# Shaping a minibinder against tellurite methyltransferase

Target, tellurite methyltransferase from *Sedimenticola selenatireducens*: MGSNEKLFMDLRVRYWVSHPTPIFDALYLNQLGFNVIAVDNNPSAIDMLQQIVSEEGIANIKAQVYDINNAGLGVDYGFIASTVTLMFLDPTRVDAVIADMQEHTLPGGYNLIVCAMSTEEHPCPVPFAFTLKAGQLREAYEGWELIKYNEDLGTMHNGAQLQFATMLARKPG

Starting minibinder, 72 residues: SRARAKKLLKRLKELLEIFKKDGDPEQVEEASEQIPYVQGIIEEKEEAGEEVSPEELSEFQNIVNSFFNYLL

Predicted structure:
Amino acid sequence: MGSNEKLFMDLRVRYWVSHPTPIFDALYLNQLGFNVIAVDNNPSAIDMLQQIVSEEGIANIKAQVYDINNAGLGVDYGFIASTVTLMFLDPTRVDAVIADMQEHTLPGGYNLIVCAMSTEEHPCPVPFAFTLKAGQLREAYEGWELIKYNEDLGTMHNGAQLQFATMLARKPG
Amino acid sequence: SRARAKKLLKRLKELLEIFKKDGDPEQVEEASEQIPYVQGIIEEKEEAGEEVSPEELSEFQNIVNSFFNYLL
């Protein structure tokens, strides 16, 4: 197993083993036998990932340009990840994006979400396009098995505190 | 639309104030350059009775997102 740092911070759709690990690295998931589809609407990010995949000879990672605001994954996955992604999206589209993730997750499959929050106790100090309210993500996944869930404080680059919702959920069936 | 562009301009101005408080002169300079660029386009569209194009909105959004990514 590689000790790689997270190489693709903007990866929005991923495959994941049945139990969580602390690494959201396409290379790590590939070493565990995942077929990884990494998407981003920025073509330069996709070109960079494709270059790494080619240079390292990695067979089971595909990188595609995709605007996640479109909420149209097209096929079903065993694992979909959205880490530090939803805050940049059009807030009117976020519900549809989450619903699309849920719909295109195979029964017994997983969703992983990490997203900034703004709560009464910890208002978000950064004007992100979208932030979650307290309990909002838990409510959206009612009926799923919440394997991991917290709304813990984190620290931004500038040292300011920012609350994040972190969730790993398993679809019934 | 011009309303969405104005929201993005407001976010740029808020980001500029964050960078000033942080004492981050490089980001202050970058945000200070982008604000008149975005504002100028919005004012031009208002004067002409035109909307901001989808391409222009995408560019403004990418500018704002780059500052968000820097903070994270």

The site on the target was largely nonpolar. A helix supplied M87 and F88, one loop supplied V126, P127, F128 and A129, and another formed a polar edge at H157 and N158. All structures and binding outcomes described here were computed, and none was measured in an assay.

From the binder's third helix, F68 lay against target F88, V126, P127 and F128, while N65 and N69 also met target F88. Binder Y70 and L71 reached the polar edge, and the terminal L72 rested on target M87, F88 and F128. From the first helix, binder R11, E14 and D22 touched target A129, P127 and N158, respectively.

Each design was made by replacing residues in the incumbent, the best binder so far, and was judged against it.

## The third helix and the nonpolar patch

The predicted consequence of N69V/L72G for complex formation was a loss. Binder N69 and L72 had both leaned on target F88, but the variant could not be placed reliably on the target. Glycine has no side chain to cover the surface that leucine had covered, and valine is a mediocre helix former, so either replacement may have been costly.

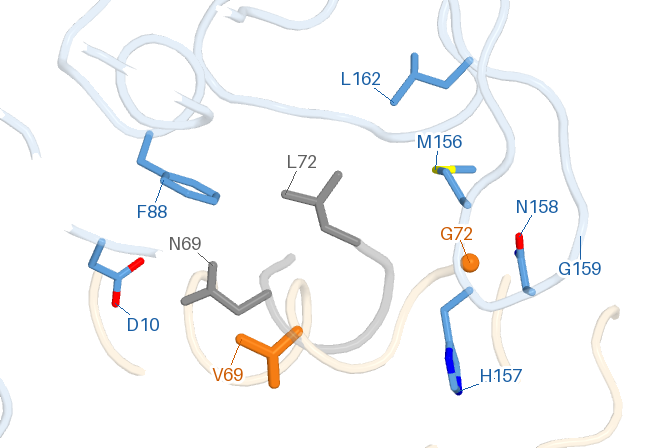
N69V/L72G laid onto the earlier pose near target F88, M156 and H157, with old side chains gray, new ones orange and target residues blue. Here and below, any dashes link polar atoms that lie close in one sampled model; some don't hold up in repeat predictions, and the text doesn't count them.

Edited by E14V/L71T, the binder was expected to bind less strongly. Binder E14 had touched target P127, while L71 had contacted target V126 and N158 and made a backbone-to-backbone hydrogen bond with target H157. No dependable pose emerged. Both new residues branch at the β-carbon, close to the backbone, which may have unsettled their helices.

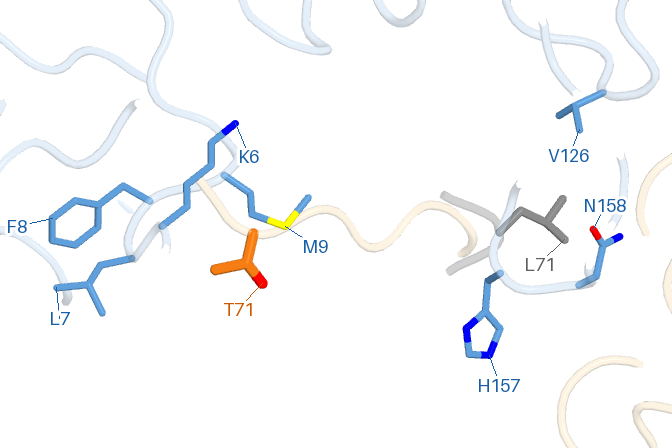
L71T laid onto the earlier pose, with target V126, H157 and N158.

For F68T/L72F, the computed verdict was unfavorable. Binder F68 and L72 had shared the rings of target F88 and F128, and the contacts of their replacements were uncertain. Threonine offered much less nonpolar surface, and a new ring at the chain's end apparently did not compensate. The starting design remained the incumbent.

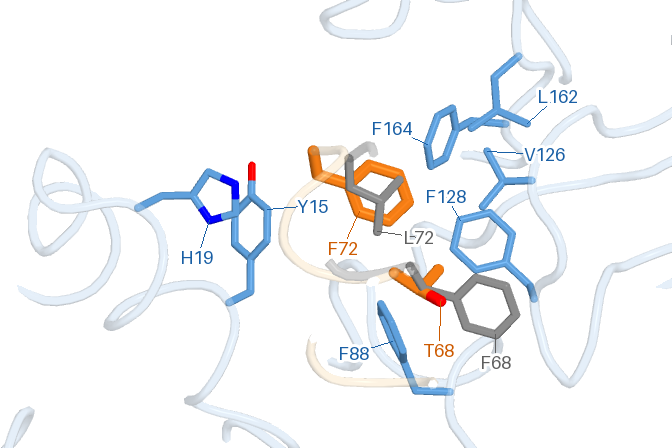
F68T/L72F near target F88, V126, F128 and F164.

Given E14Q/F68L, predicted binding rose. Binder Q14 still touched target P127, now without a negative charge, and L68 kept phenylalanine's partners, target F88, V126, P127 and F128. Binder I18 also gained a contact with target V126. The smaller leucine may have let the helices settle closer, although its effect could not be separated from that of glutamine. This design became the incumbent.

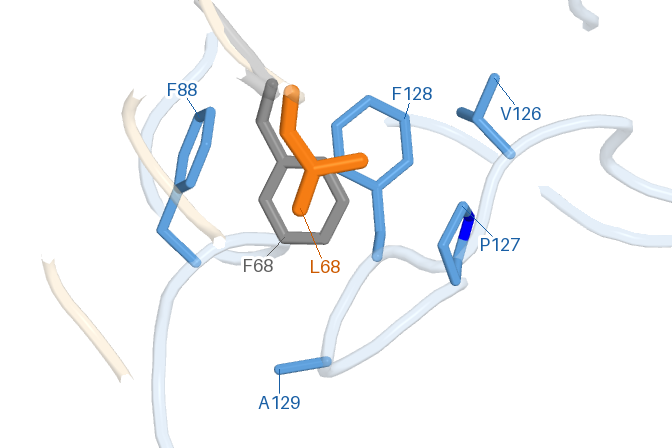
F68L among target F88, V126, P127 and F128.

In the L68Y/Y70L variant, the modelled interaction was greatly weakened. Binder L68 had occupied the middle of the nonpolar patch, and Y70 had lain against target H157. With no trustworthy pose, the cause could only be inferred: tyrosine at 68 brought bulk and a hydroxyl to a greasy surface, while leucine at 70 removed a ring suited to meeting histidine.

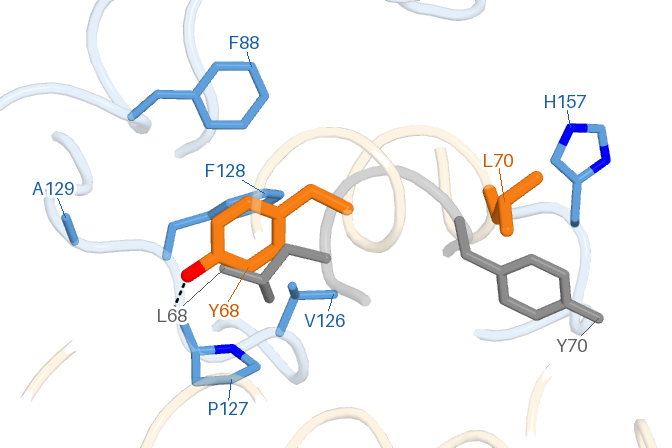
L68Y/Y70L with target F88, P127, F128 and H157.

The binder was altered by L68S/L71M, and its predicted grip loosened. Of leucine's partners, binder S68 kept only target F128, and binder I18 lost target V126. Binder M71 retained target V126 and the backbone bond to H157, but exchanged target N158 for M156. A new hydrogen bond from binder Y70 to target H157 did not rescue the design, probably because the small, polar serine left too much of the patch uncovered.

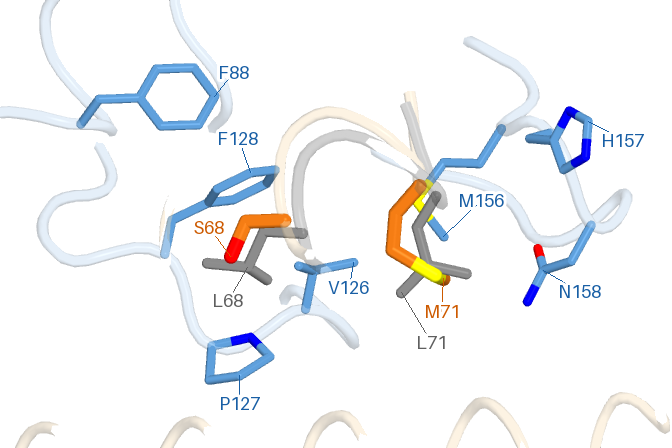
L68S/L71M with target V126, F128, M156 and H157.

The computed consequence of R4Y/L71Y was a large loss. Binder R4, in the first helix, had formed a salt bridge with target D90, which neutral tyrosine could not reproduce. Binder L71 had fitted against target V126 and N158, where a rigid ring may have been too large. Neither explanation could be checked, because the variant's placement was unresolved.

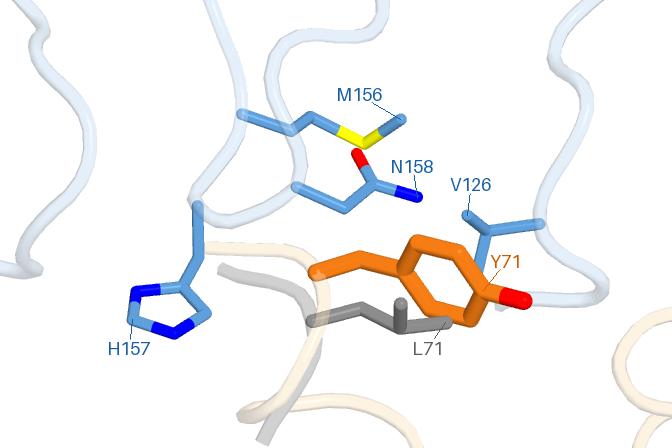
L71Y beside target V126, M156, H157 and N158.

## The rim and the outer surface

Edited by Q61R/N69M, the binder was predicted to bind more strongly. Binder N69 had only grazed target F88 in the incumbent, whereas M69 settled against that ring and reached target R14 and Y15. Binder L71 lost its contact with target V126. Long, flexible methionine suits aromatic surfaces, making it the likelier contributor, but R61, in the same helix with no persistent target contact, was never tested alone. Both replacements were carried forward.

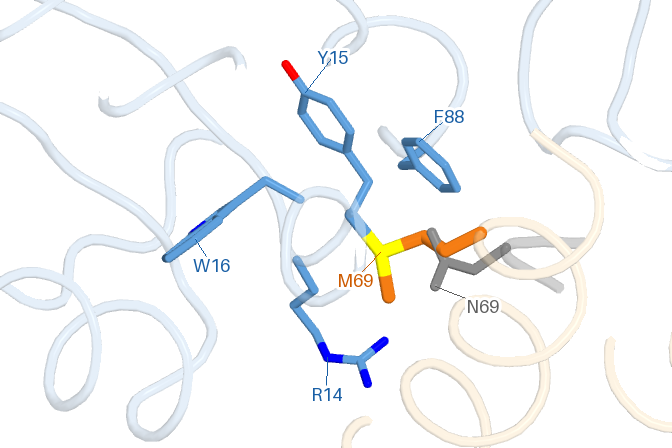
N69M with target R14, Y15, W16 and F88.

For R2N/K7E/E47K, the predicted verdict was favorable. These binder positions lay in the opening loop, first helix and second helix, respectively, and none held a lasting contact with the target before or after. Binder L71 regained target V126, but direct contacts at the replaced positions did not explain the gain. Redistributed surface charge may have acted indirectly. This design became the incumbent.

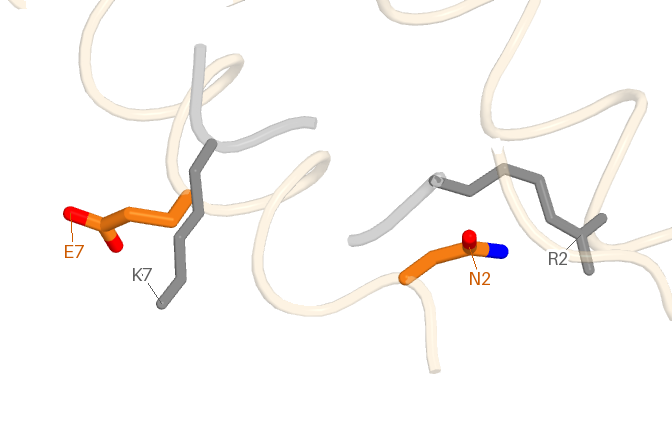
R2N and K7E, with no target residue close enough to be drawn.

Given D22N/M69L, modelled binding dropped. Binder N22 kept aspartate's packing and hydrogen bond with target N158, and L69 still met target F88, by then methionine's only steady partner. The visible loss lay elsewhere, between binder L71 and target N158. Aspartate's charge or methionine's reach may have mattered even though the partners were unchanged.

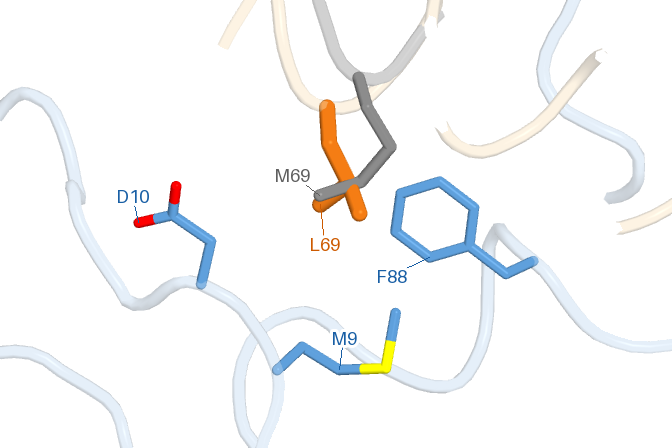
M69L with target M9, D10 and F88.

## The first helix and the C-terminal tip

In the I18L/L72M variant, the predicted interaction was greatly weakened. Binder I18 had rested on target V126, whereas L18 only brushed target P125, V126 and N158. Binder M72 kept target F128 but left F88 for F164. Both replacements preserved nonpolar character, suggesting that shape mattered at one or both positions.

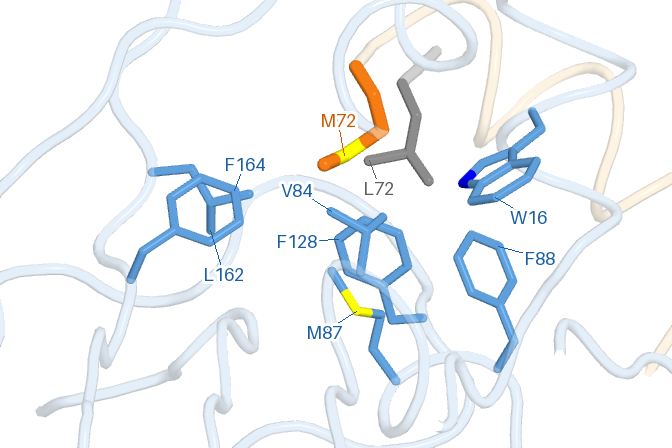
L72M among target M87, F88, F128 and F164.

The binder was altered by R11Y/Y70S, and its computed grip loosened sharply. Binder R11 had lain along target P127 and A129 and hydrogen-bonded to the P127 backbone. The variant adopted a different pose, with Y11 against target F88, V126, P127 and F128 and bonded to the A129 backbone. Binder S70 lost tyrosine's packing and hydrogen bond with target H157, and merely skimmed target T155. The new ring may have competed for the patch normally covered by the third helix, just as that helix lost a polar anchor.

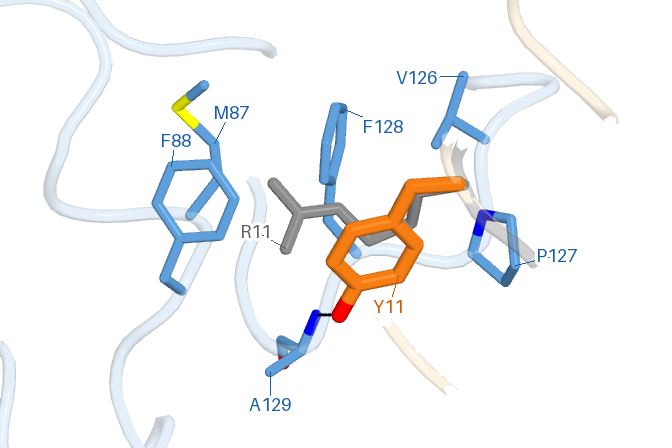
R11Y, with the old binder laid onto the new pose, near target F88, P127, F128 and A129.

The expected consequence of L68I/L72I for complex formation was a loss. Binder I68 no longer reached target P127, I72 kept target F128 but lost F88, and binder I18 parted from target V126. Isoleucine and leucine are isomers, so the position of the branch, rather than size, probably accounted for the poorer fit.

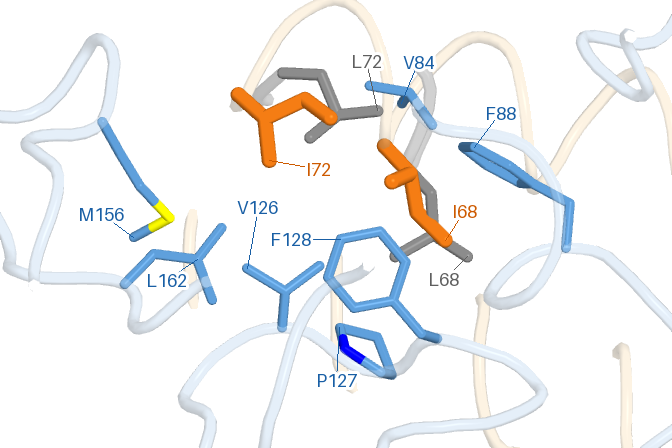
L68I/L72I with target F88, V126, P127 and F128.

Edited by R11S/I18V/L71H, the binder was expected to bind far less strongly. Binder R11 had bonded to the backbone of target P127, while I18 and L71 had both met target V126. No reliable arrangement was found for the variant. Shorter side chains at 11 and 18 and a polar ring at 71 may together have released that target loop.

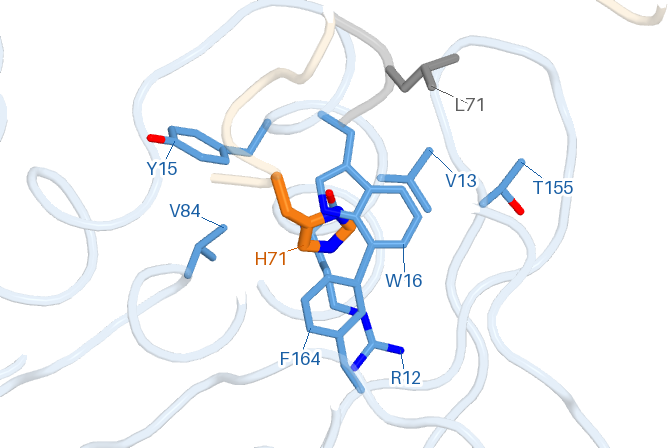
L71H laid onto the earlier pose, with target Y15, W16, V84 and F164.

For R11F/L71A/L72V, the modelled verdict was strongly unfavorable. Phenylalanine could not donate arginine's hydrogen bond to target P127, and alanine and valine offered less reach than the leucines that had met target V126, F88 and F128. These remained plausible causes only, since the new contacts could not be established.

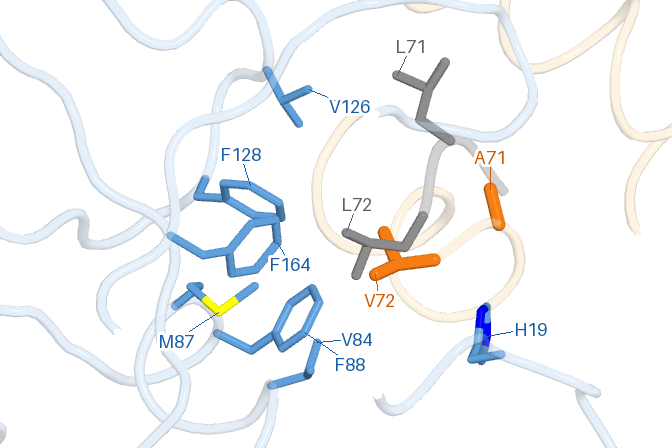
L71A/L72V near target F88, V126 and F128.

Given L15F/D22T, predicted binding dropped steeply. In the first helix, binder L15 had rested on target P127 and D22 had hydrogen-bonded to target N158. The variant's pose was uncertain. Phenylalanine may have crowded the proline, or neutral, β-branched threonine may have been a poor partner for the target's amide.

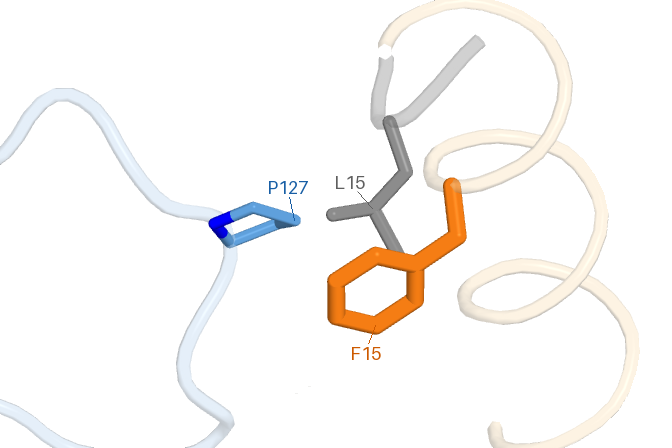
L15F beside target P127.

## The interface as a whole

The best design overall carried R2N/K7E/E14Q/E47K/Q61R/F68L/N69M. It was predicted to bind far better than the start, and its interface was modelled with confidence.

Final sequence: SNARAKELLKRLKQLLEIFKKDGDPEQVEEASEQIPYVQGIIEEKEKAGEEVSPEELSEFRNIVNSFLMYLL

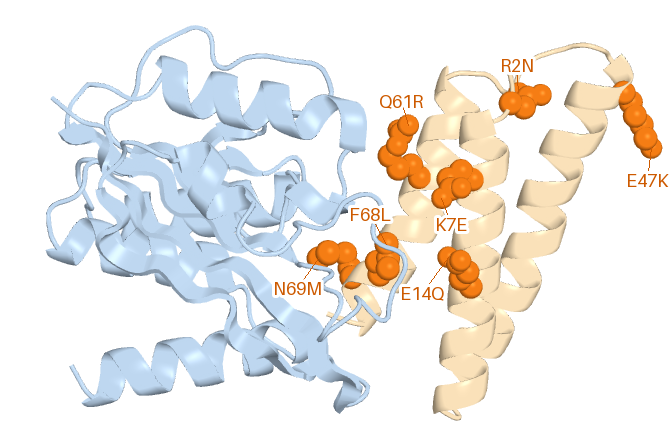
The final complex, with the target pale blue, the binder pale orange and side chains that differ from the start as orange spheres.

The predictions favored an aliphatic core on the binder: L68 across target F88, V126, P127 and F128, L72 against target F88 and F128, and L71 and I18 on target V126. Around it, binder M69 and N65 covered target F88, while L15 and a neutral Q14 met target P127. They also favored hydrogen bonds at the borders, from binder R11 to the target P127 backbone, between D22 and target N158, and between target H157 and both Y70 and the L71 backbone.

Because replacements always came in groups, the warnings for individual positions were inferences. The predictions disfavored small polar residues or tyrosine at binder position 68, β-branching at 68, 71 or 72, new aromatic rings in the first helix, and removal of the hydrogen-bonding side chains. Every design that replaced L71 or L72 fared worse, even with another nonpolar residue, suggesting that this target called for the right shape as well as a greasy surface.